# Nanobody replacements against a YcgL domain-containing protein

Target, YcgL domain-containing protein CVV10_02780 from Gammaproteobacteria: MDDKRLLCTVYRSPKREGMYLYVRKDADLGELPEGLRKVFGAPALAMNLLLHAGRPLARVPVETVMTAIREQGFYLQMPPAESEPPLPLARNPDDA

Starting nanobody, numbered sequentially along the chain: EVQLVESGGGLVQAGGSLRLSCVASGIGASLDAMAWYRQPPGNERDWVATIIDKLTMYADSVKGRFTVSRDNAKNTLYLQMNSLEPEDTATYYCWDLDKDIWGQGTLVTVSS

Predicted structure:
């Protein structure tokens, strides 16, 4: 696995529809900030996702997510105000 | 019941600054987990900034220009907006993540 790729796990929040948490696949969720864990609730697995520069995410630059995971261990995606949650639509991790 | 009221919006020239306020009132009001969103005219409501306890996060488009903070003694959430651009024109809303309550919004217009 080269440094240009990051295998992550995406969790959804049972407490707040449309809120997602991106962490490294092997991350220890107990190390997350306490306030974040309380707001997010019990993480529900949404998907595993291979992040890299050639894989655009739906609403945020992939580099922003990768940087956040590397620097602070997570990226928290906030929901839209009312519409369907903006899941990263990365059902195909590799460019076709 | 808890209510959120935003204020501080108005007309400002590009490059200017504004500070928005969101006052929380009512029984059980708190500011532990709060966010700012904005809705540009004719567009979807977009996330701007979040504060959860001491954790702050910002959308890329406002990072370095906007600062979220709060004053618990006044039950007031703030959004300091610097280096404003016309693209920042929107109605700004505060949101209480714990109670799922929104304010009514305050309009910010940035002229070129």
């Amino acid at each position: 696995m080269d440094d240009k790729r990051l295998l992550c796990t995406v969790y959804r929040s049972p407490k707040r529809e449309g809120m997602y948490l991106y962490v490294r696949k092997d991350a220890d969720l107990g190390e997350l900030p306490e306030g974040l864990r309380k707001v997010f609730g019990a993480p529900a697995l949404a998907m595993n996702l291979l992040l890299h520069a050639g894989r655009p995410l739906a609403r945020v630059p992939v580099e922003t997510v990768m940087t956040a995971i590397r620097e602070q261990g997570f990226y928290l995606q906030m929901p839209p105000a009312e519409s369907e949650p903006p899941l990263p639509l990365a059902r195909n991790p590799d460019d076709a | 019941e808890v209510q959120l009221v935003e204020s501080g919006g108005g007309l400002v020239q590009a490059g200017g600054s504004l500070r928005l306020s969101c006052v929380a009132s009512g029984i059980g009001a708190s500011l532990d987990a709060m966010a700012w969103y904005r809705q540009p005219p004719g567009n979807e409501r977009d996330w701007v900034a979040t504060i959860i306890d001491k954790l702050t996060m910002y959308a890329d488009s406002v990072k370095g220009r906007f600062t979220v903070s709060r004053d618990n003694a006044k039950n007031t959430l703030y959004l300091q907006m610097n280096s404003l651009e016309p693209e920042d024109t929107a109605t700004y809303y505060c949101w209480d993540l714990d109670k799922d309550i929104w304010g009514q919004g305050t309009l910010v217009t940035v002229s070129s």

All structures and changes in binding described here are computed predictions, not measurements.

## The CDR loops at target R16, G35 and L76

The first candidate carries A33->G/D100->R. The binder's A33, in CDR1, grazes target V39, and its D100, in CDR3, rests against target R16. The pair is predicted to render the binder far less sticky, so the starting design remains the parent. The pose shifts, G33 makes no lasting contact, and R100 only skims target K15, R16 and E17. Repulsion between the arginines may contribute.

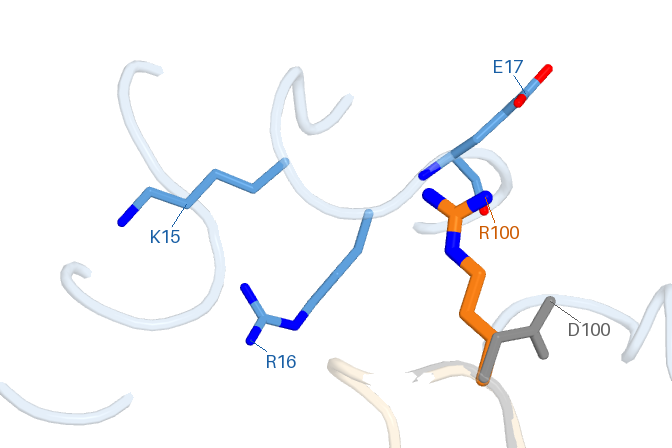
D100->R near target K15, R16 and E17, with the old binder overlaid on the new pose (old side chain gray, new orange, target blue). Here and below, any dashes link polar atoms that lie close in one sampled model; the text counts only contacts that most of the models share.

D53->Y/M57->Q alters CDR2, where D53 brushes target G35 and M57 lies against target L76. Predicted affinity comes out ahead, and this candidate becomes the parent. Y53 settles onto target G35, whose lack of a side chain leaves room for a ring. Q57 contacts target Y75 and L76 and hydrogen-bonds to the L76 backbone, which methionine does not. Either replacement could supply the gain.

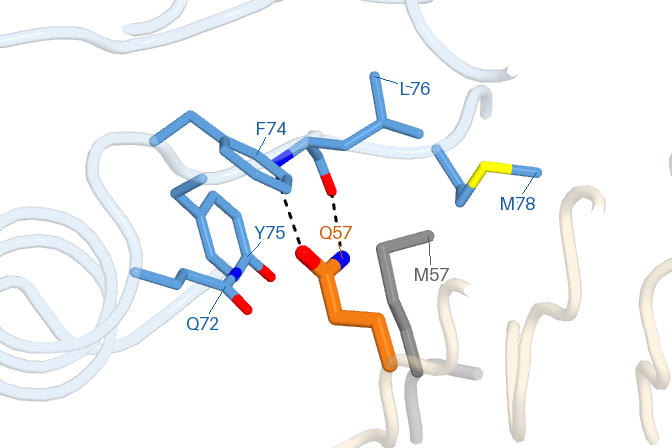
M57->Q beside target Q72, F74, Y75, L76 and M78.

Y53->G/L97->M removes that ring and changes CDR3's L97, which touches target V39 and M78 and bonds through its backbone to target R16. The modelled interface binds worse. M97 retains leucine's contacts, but G53 loses target G35 and the binder's I52 slips off target V39, suggesting that the missing ring is the greater cost.

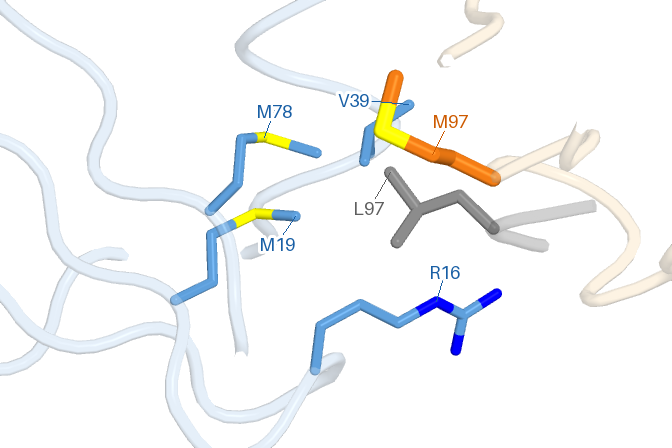
L97->M among target R16, M19, V39 and M78.

T50->L/Q57->M changes the CDR2 threonine against target M78 and the glutamine on the target strand. Once these replacements are made, the binder is expected to grip much more loosely. L50 still meets target M78, while M57 gives up target Y75 and the backbone bond. That lost bond probably matters, though leucine may also be too bulky.

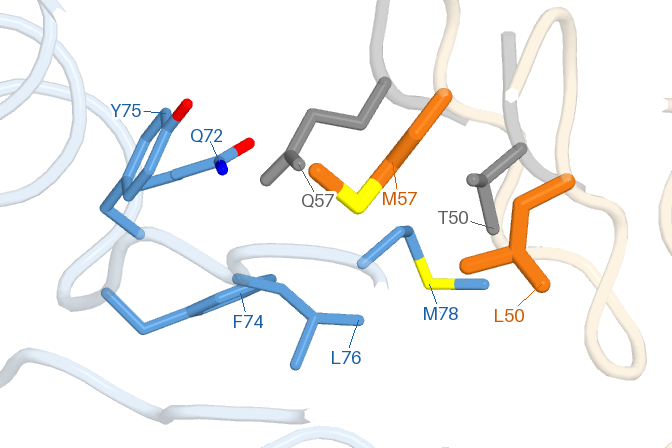
T50->L/Q57->M with target F74, Y75, L76 and M78.

## CDR2 along the target's helix and strand

In L55->S/D100->N, the outgoing leucine contacts target L36 and F74, and the aspartate forms a salt bridge with target R16 in this parent. Computed binding is likely weaker than the parent's. S55 only grazes target P33 and F74, and N100 stays against target R16 without the charge pairing. A small polar side chain plausibly covers the hydrophobic patch poorly.

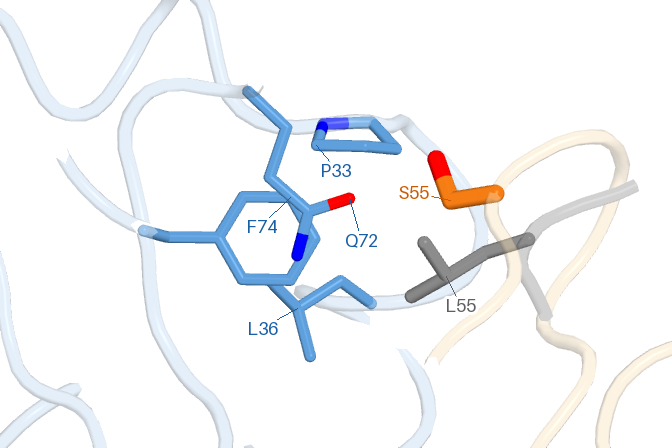
L55->S near target P33, L36, Q72 and F74.

K54->R/L55->A pairs a CDR2 lysine that has no stable target contact with the same leucine. It yields a binder predicted to grip less firmly. R54 remains unengaged, A55 reaches target P33 and F74 but not L36, and the binder's I52 loses target V39. Alanine may offer too little nonpolar surface, even though the binder's D98 gains a salt bridge to target K38.

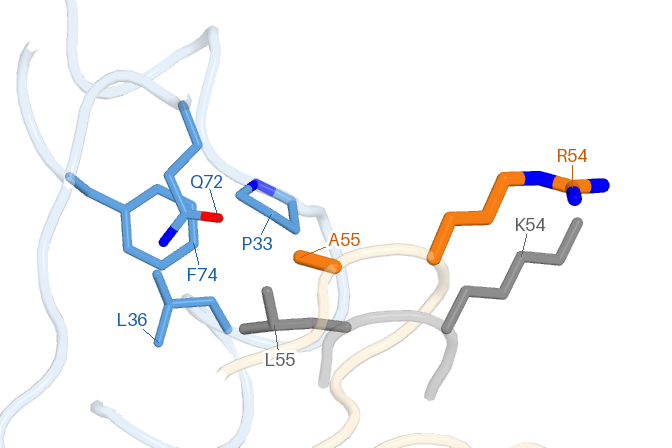
K54->R/L55->A with target P33, L36, Q72 and F74.

A35->I/Q57->R replaces a CDR1 alanine at the edge of target M78 and the glutamine bonded to target L76. The modelled binder becomes much less sticky. No reliable pose emerges, so new contacts cannot be assigned, although both larger side chains could crowd the interface.

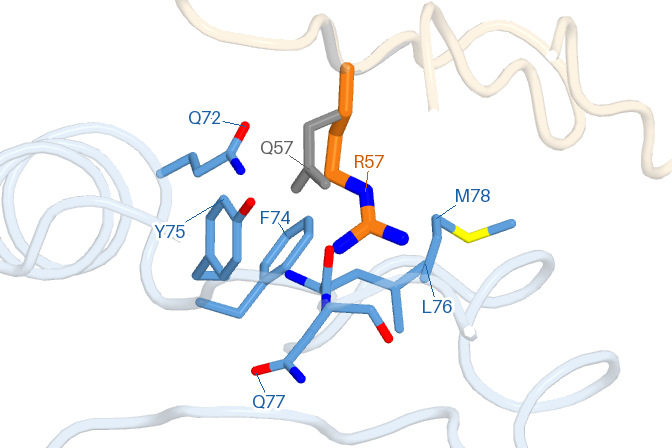
Q57->R, overlaid on the parent's pose, near target F74, Y75, L76 and M78.

I52->V/Y53->T shrinks two CDR2 residues on the target helix, where I52 touches L36 and V39 and Y53 covers G35. Predicted affinity falls far behind the parent's. V52 contacts target G35 and L36 but misses V39, and T53 merely brushes target P33 and G35. Together they appear too short to cover the helix.

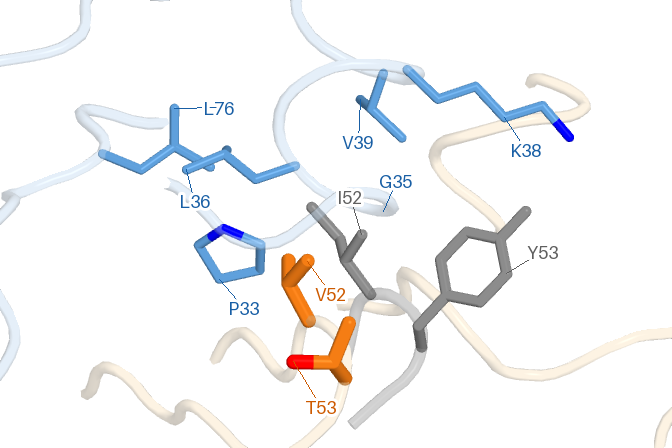
I52->V/Y53->T facing target P33, G35, L36 and V39.

I52->D/Q57->L changes the binder's contacts with both the target helix, at L36 and V39, and the strand, at Y75 and L76. The interface is predicted to bind far worse, and its geometry is uncertain. Aspartate would put a charge against hydrophobic residues, while a leucine side chain cannot hydrogen-bond to the strand.

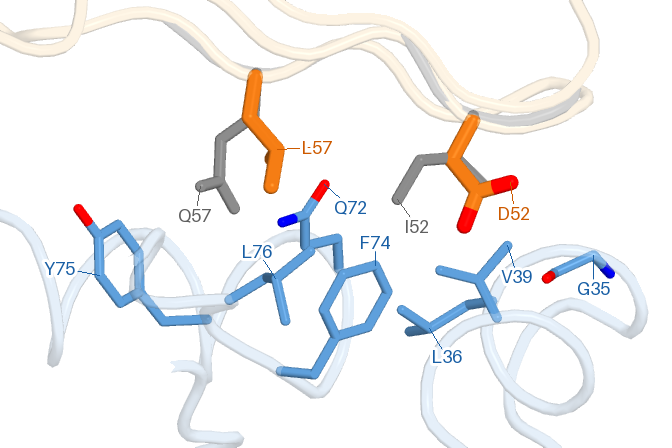
I52->D/Q57->L, overlaid on the parent's pose, with target L36, V39, Y75 and L76.

I52->L/L55->N alters two neighbors that share target L36 and also touch target V39 and F74, respectively. With both made, the expected grip is looser. L52 trades target V39 for F74, and N55 keeps only F74. The altered branching and the polar amide may each weaken hydrophobic packing.

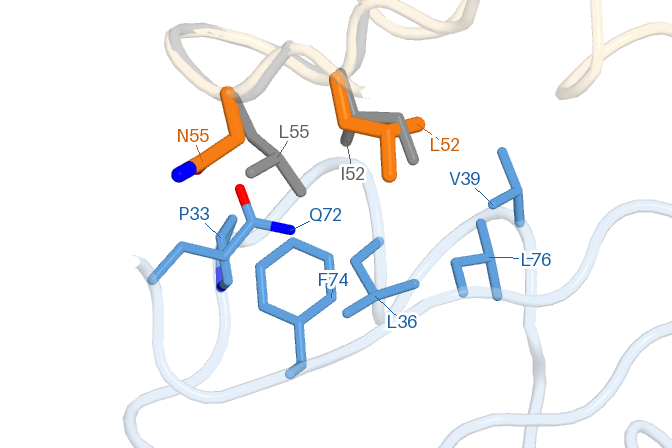
I52->L/L55->N near target L36, V39 and F74, with the old binder overlaid on the new pose.

A33->V/Q57->E enlarges the alanine bordering target V39 and replaces the amide bonded to target L76. Computed binding is likely much weaker, with no dependable pose. Glutamate matches glutamine in size but cannot donate a hydrogen bond to a backbone carbonyl, and valine may not fit at position 33.

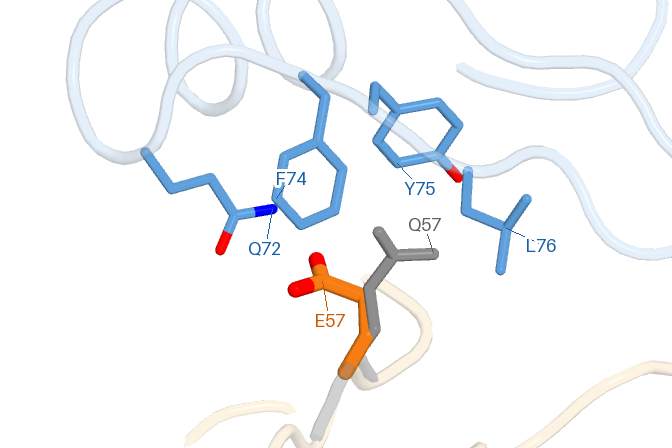
Q57->E, overlaid on the parent's pose, beside target Q72, F74, Y75 and L76.

## CDR3 and the target's R16 loop

T50->V/D100->N changes the threonine against target M78 and the aspartate paired with target R16. It yields a binder predicted to grip more firmly, which becomes the parent. V50 and N100 keep the same partners, minus the salt bridge, so the contacts alone do not explain the gain. Valine exchanges a hydroxyl for a methyl at nearly constant size, which plausibly suits methionine.

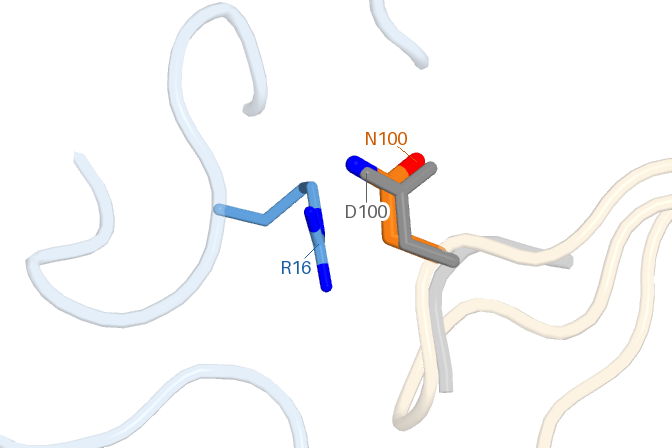
D100->N beside target R16.

K99->L/N100->Q replaces two CDR3 residues at target R16, which the lysine skims and the asparagine rests against. The pair renders the modelled binder less sticky. L99 has no persistent contact, Q100 only grazes target R16, and the binder's A33 loses a contact with target V39. These small changes offer no clear cause.

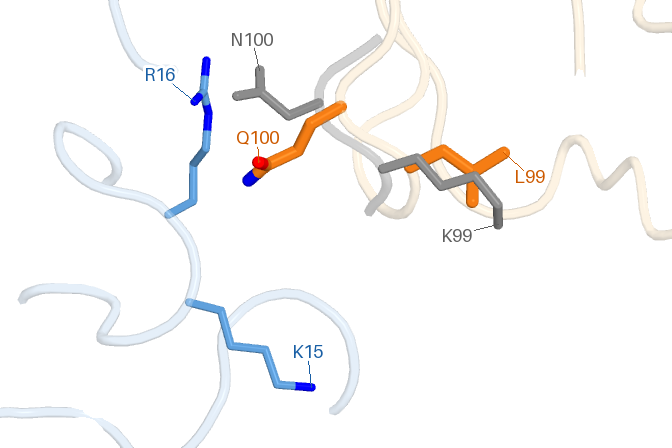
K99->L/N100->Q near target K15 and R16.

I52->L/L97->Y changes the isoleucine on target L36 and V39 and the leucine at target M78 and R16. Predicted affinity comes out far behind. L52 retains both partners. Y97 keeps the backbone bond, contacts target R16, M19 and V39, and hydrogen-bonds to the V39 backbone, but leaves M78. The binder's A33 also loses target V39, so the ring may disturb neighboring packing despite its added contacts.

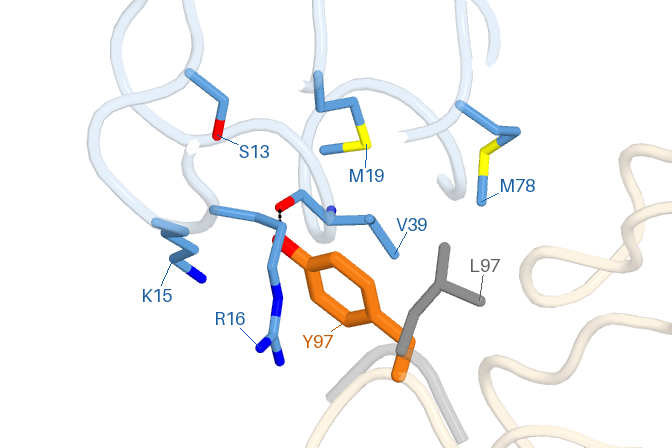
L97->Y among target R16, M19, V39 and M78.

L55->V/L97->V shortens one leucine on target L36 and F74 and another on target M78. The modelled interface binds better, and this candidate becomes the parent. V55 sits against target P33 and F74, while V97 keeps only its backbone bond to target R16. The binder's Y53 now reaches target V39, and its D98 adds a backbone bond to target R16. Compact hydrophobic side chains may let both loops seat more closely.

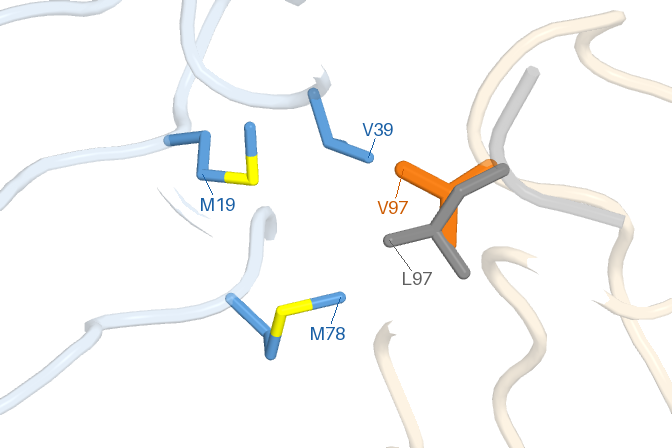
L97->V near target M19, V39 and M78.

K99->F/N100->G returns to the lysine that skims target R16 and the asparagine that lies against it. With both made, the binder is expected to grip about as tightly as the parent, which is retained. F99 and G100 each just brush target R16, suggesting that neither position needs close side-chain contact.

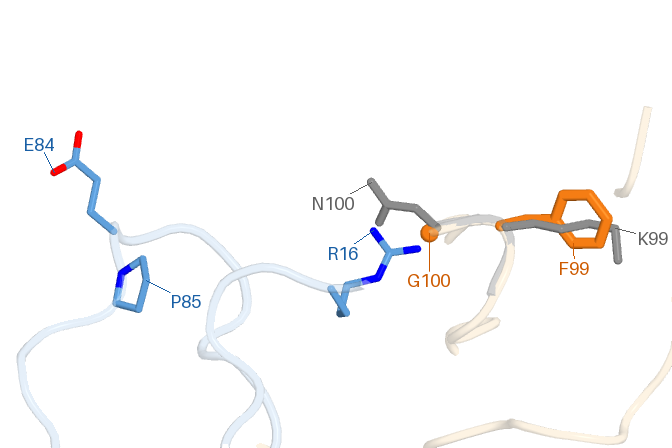
K99->F/N100->G with target R16, E84 and P85.

## The target's helix face and its flanks

I52->Y/Y53->V replaces the isoleucine on target L36 and V39 and the tyrosine on target G35 and V39. Computed binding is likely far weaker. Y52 contacts target L36 and L76, the binder's Q57 loses its packing against L76, and V53 only grazes target G35. The relocated ring seems to intrude on the glutamine while leaving the helix less covered.

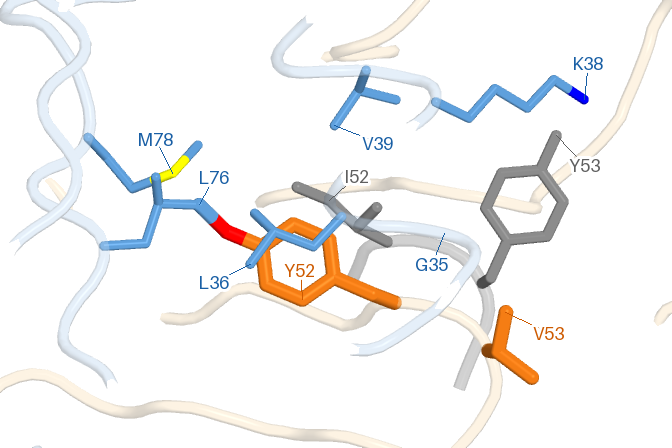
I52->Y/Y53->V facing target G35, L36, V39 and L76.

V97->I/D98->E lengthens two CDR3 residues whose backbones bond to target R16. It yields a binder predicted to grip just as firmly, and the parent stands. Both bonds persist, I97 reaches target M78, and E98 contacts target V39 and forms a salt bridge with target K38. The cost of desolvating and ordering these charges may offset the added contacts.

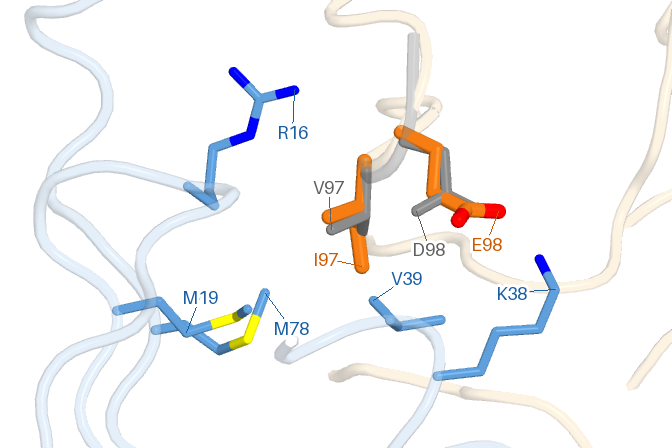
V97->I/D98->E with target R16, K38, V39 and M78.

A33->K/Q57->H replaces the alanine against target V39 and the glutamine that touches target Y75 and bonds to target Q72 and L76. The binder is predicted to be far less sticky, and no trustworthy pose is found. Lysine may be too long and charged for its site, and histidine may lack glutamine's reach.

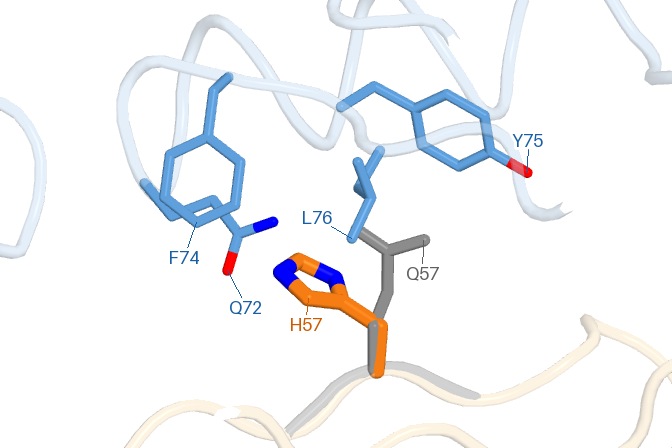
Q57->H, overlaid on the parent's pose, near target Q72, F74, Y75 and L76.

## The complete interface

The best design carries T50->V/D53->Y/L55->V/M57->Q/L97->V/D100->N. It has a confidently modelled interface and is predicted to bind far better than the starting nanobody.

Final sequence: EVQLVESGGGLVQAGGSLRLSCVASGIGASLDAMAWYRQPPGNERDWVAVIIYKVTQYADSVKGRFTVSRDNAKNTLYLQMNSLEPEDTATYYCWDVDKNIWGQGTLVTVSS

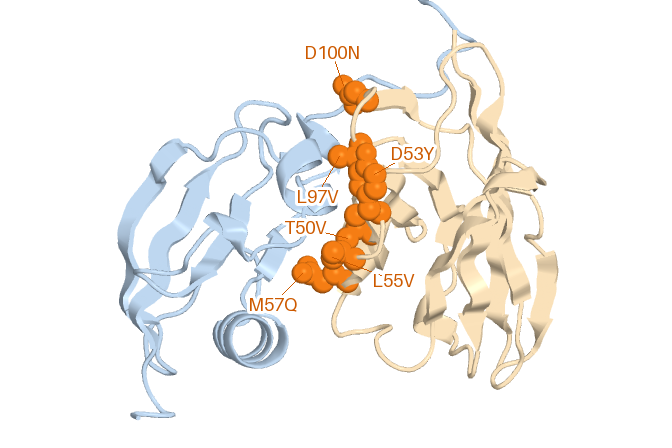
The final complex, with the target pale blue, the binder pale orange and side chains that differ from the start as orange spheres.

Because replacements came in pairs, individual preferences are inferences. The predictions favor a CDR2 that covers the target's hydrophobic surface with closely sized side chains: V50 at target M78, I52 at target L36 and V39, an aromatic Y53 over target G35, and V55 at target P33 and F74. Beside these, they favor the binder's Q57, whose neutral amide bonds to target Q72 and the L76 backbone.

Target R16 is held by the backbones of binder residues 97 and 98, with valine or isoleucine suiting position 97 and no salt bridge required at 100. The framework contacts go untested: binder Y37, R45, W47 and W102 around target M78, P79 and A81, and binder D60 at target T64. The same holds for CDR3's W95, against target R16, M78 and P79.

The predictions disfavor candidates that replace the binder's A33, I52 or Q57, shrink Y53, make position 55 tiny or polar, or introduce leucine at 50, tyrosine at 97 or arginine at 100.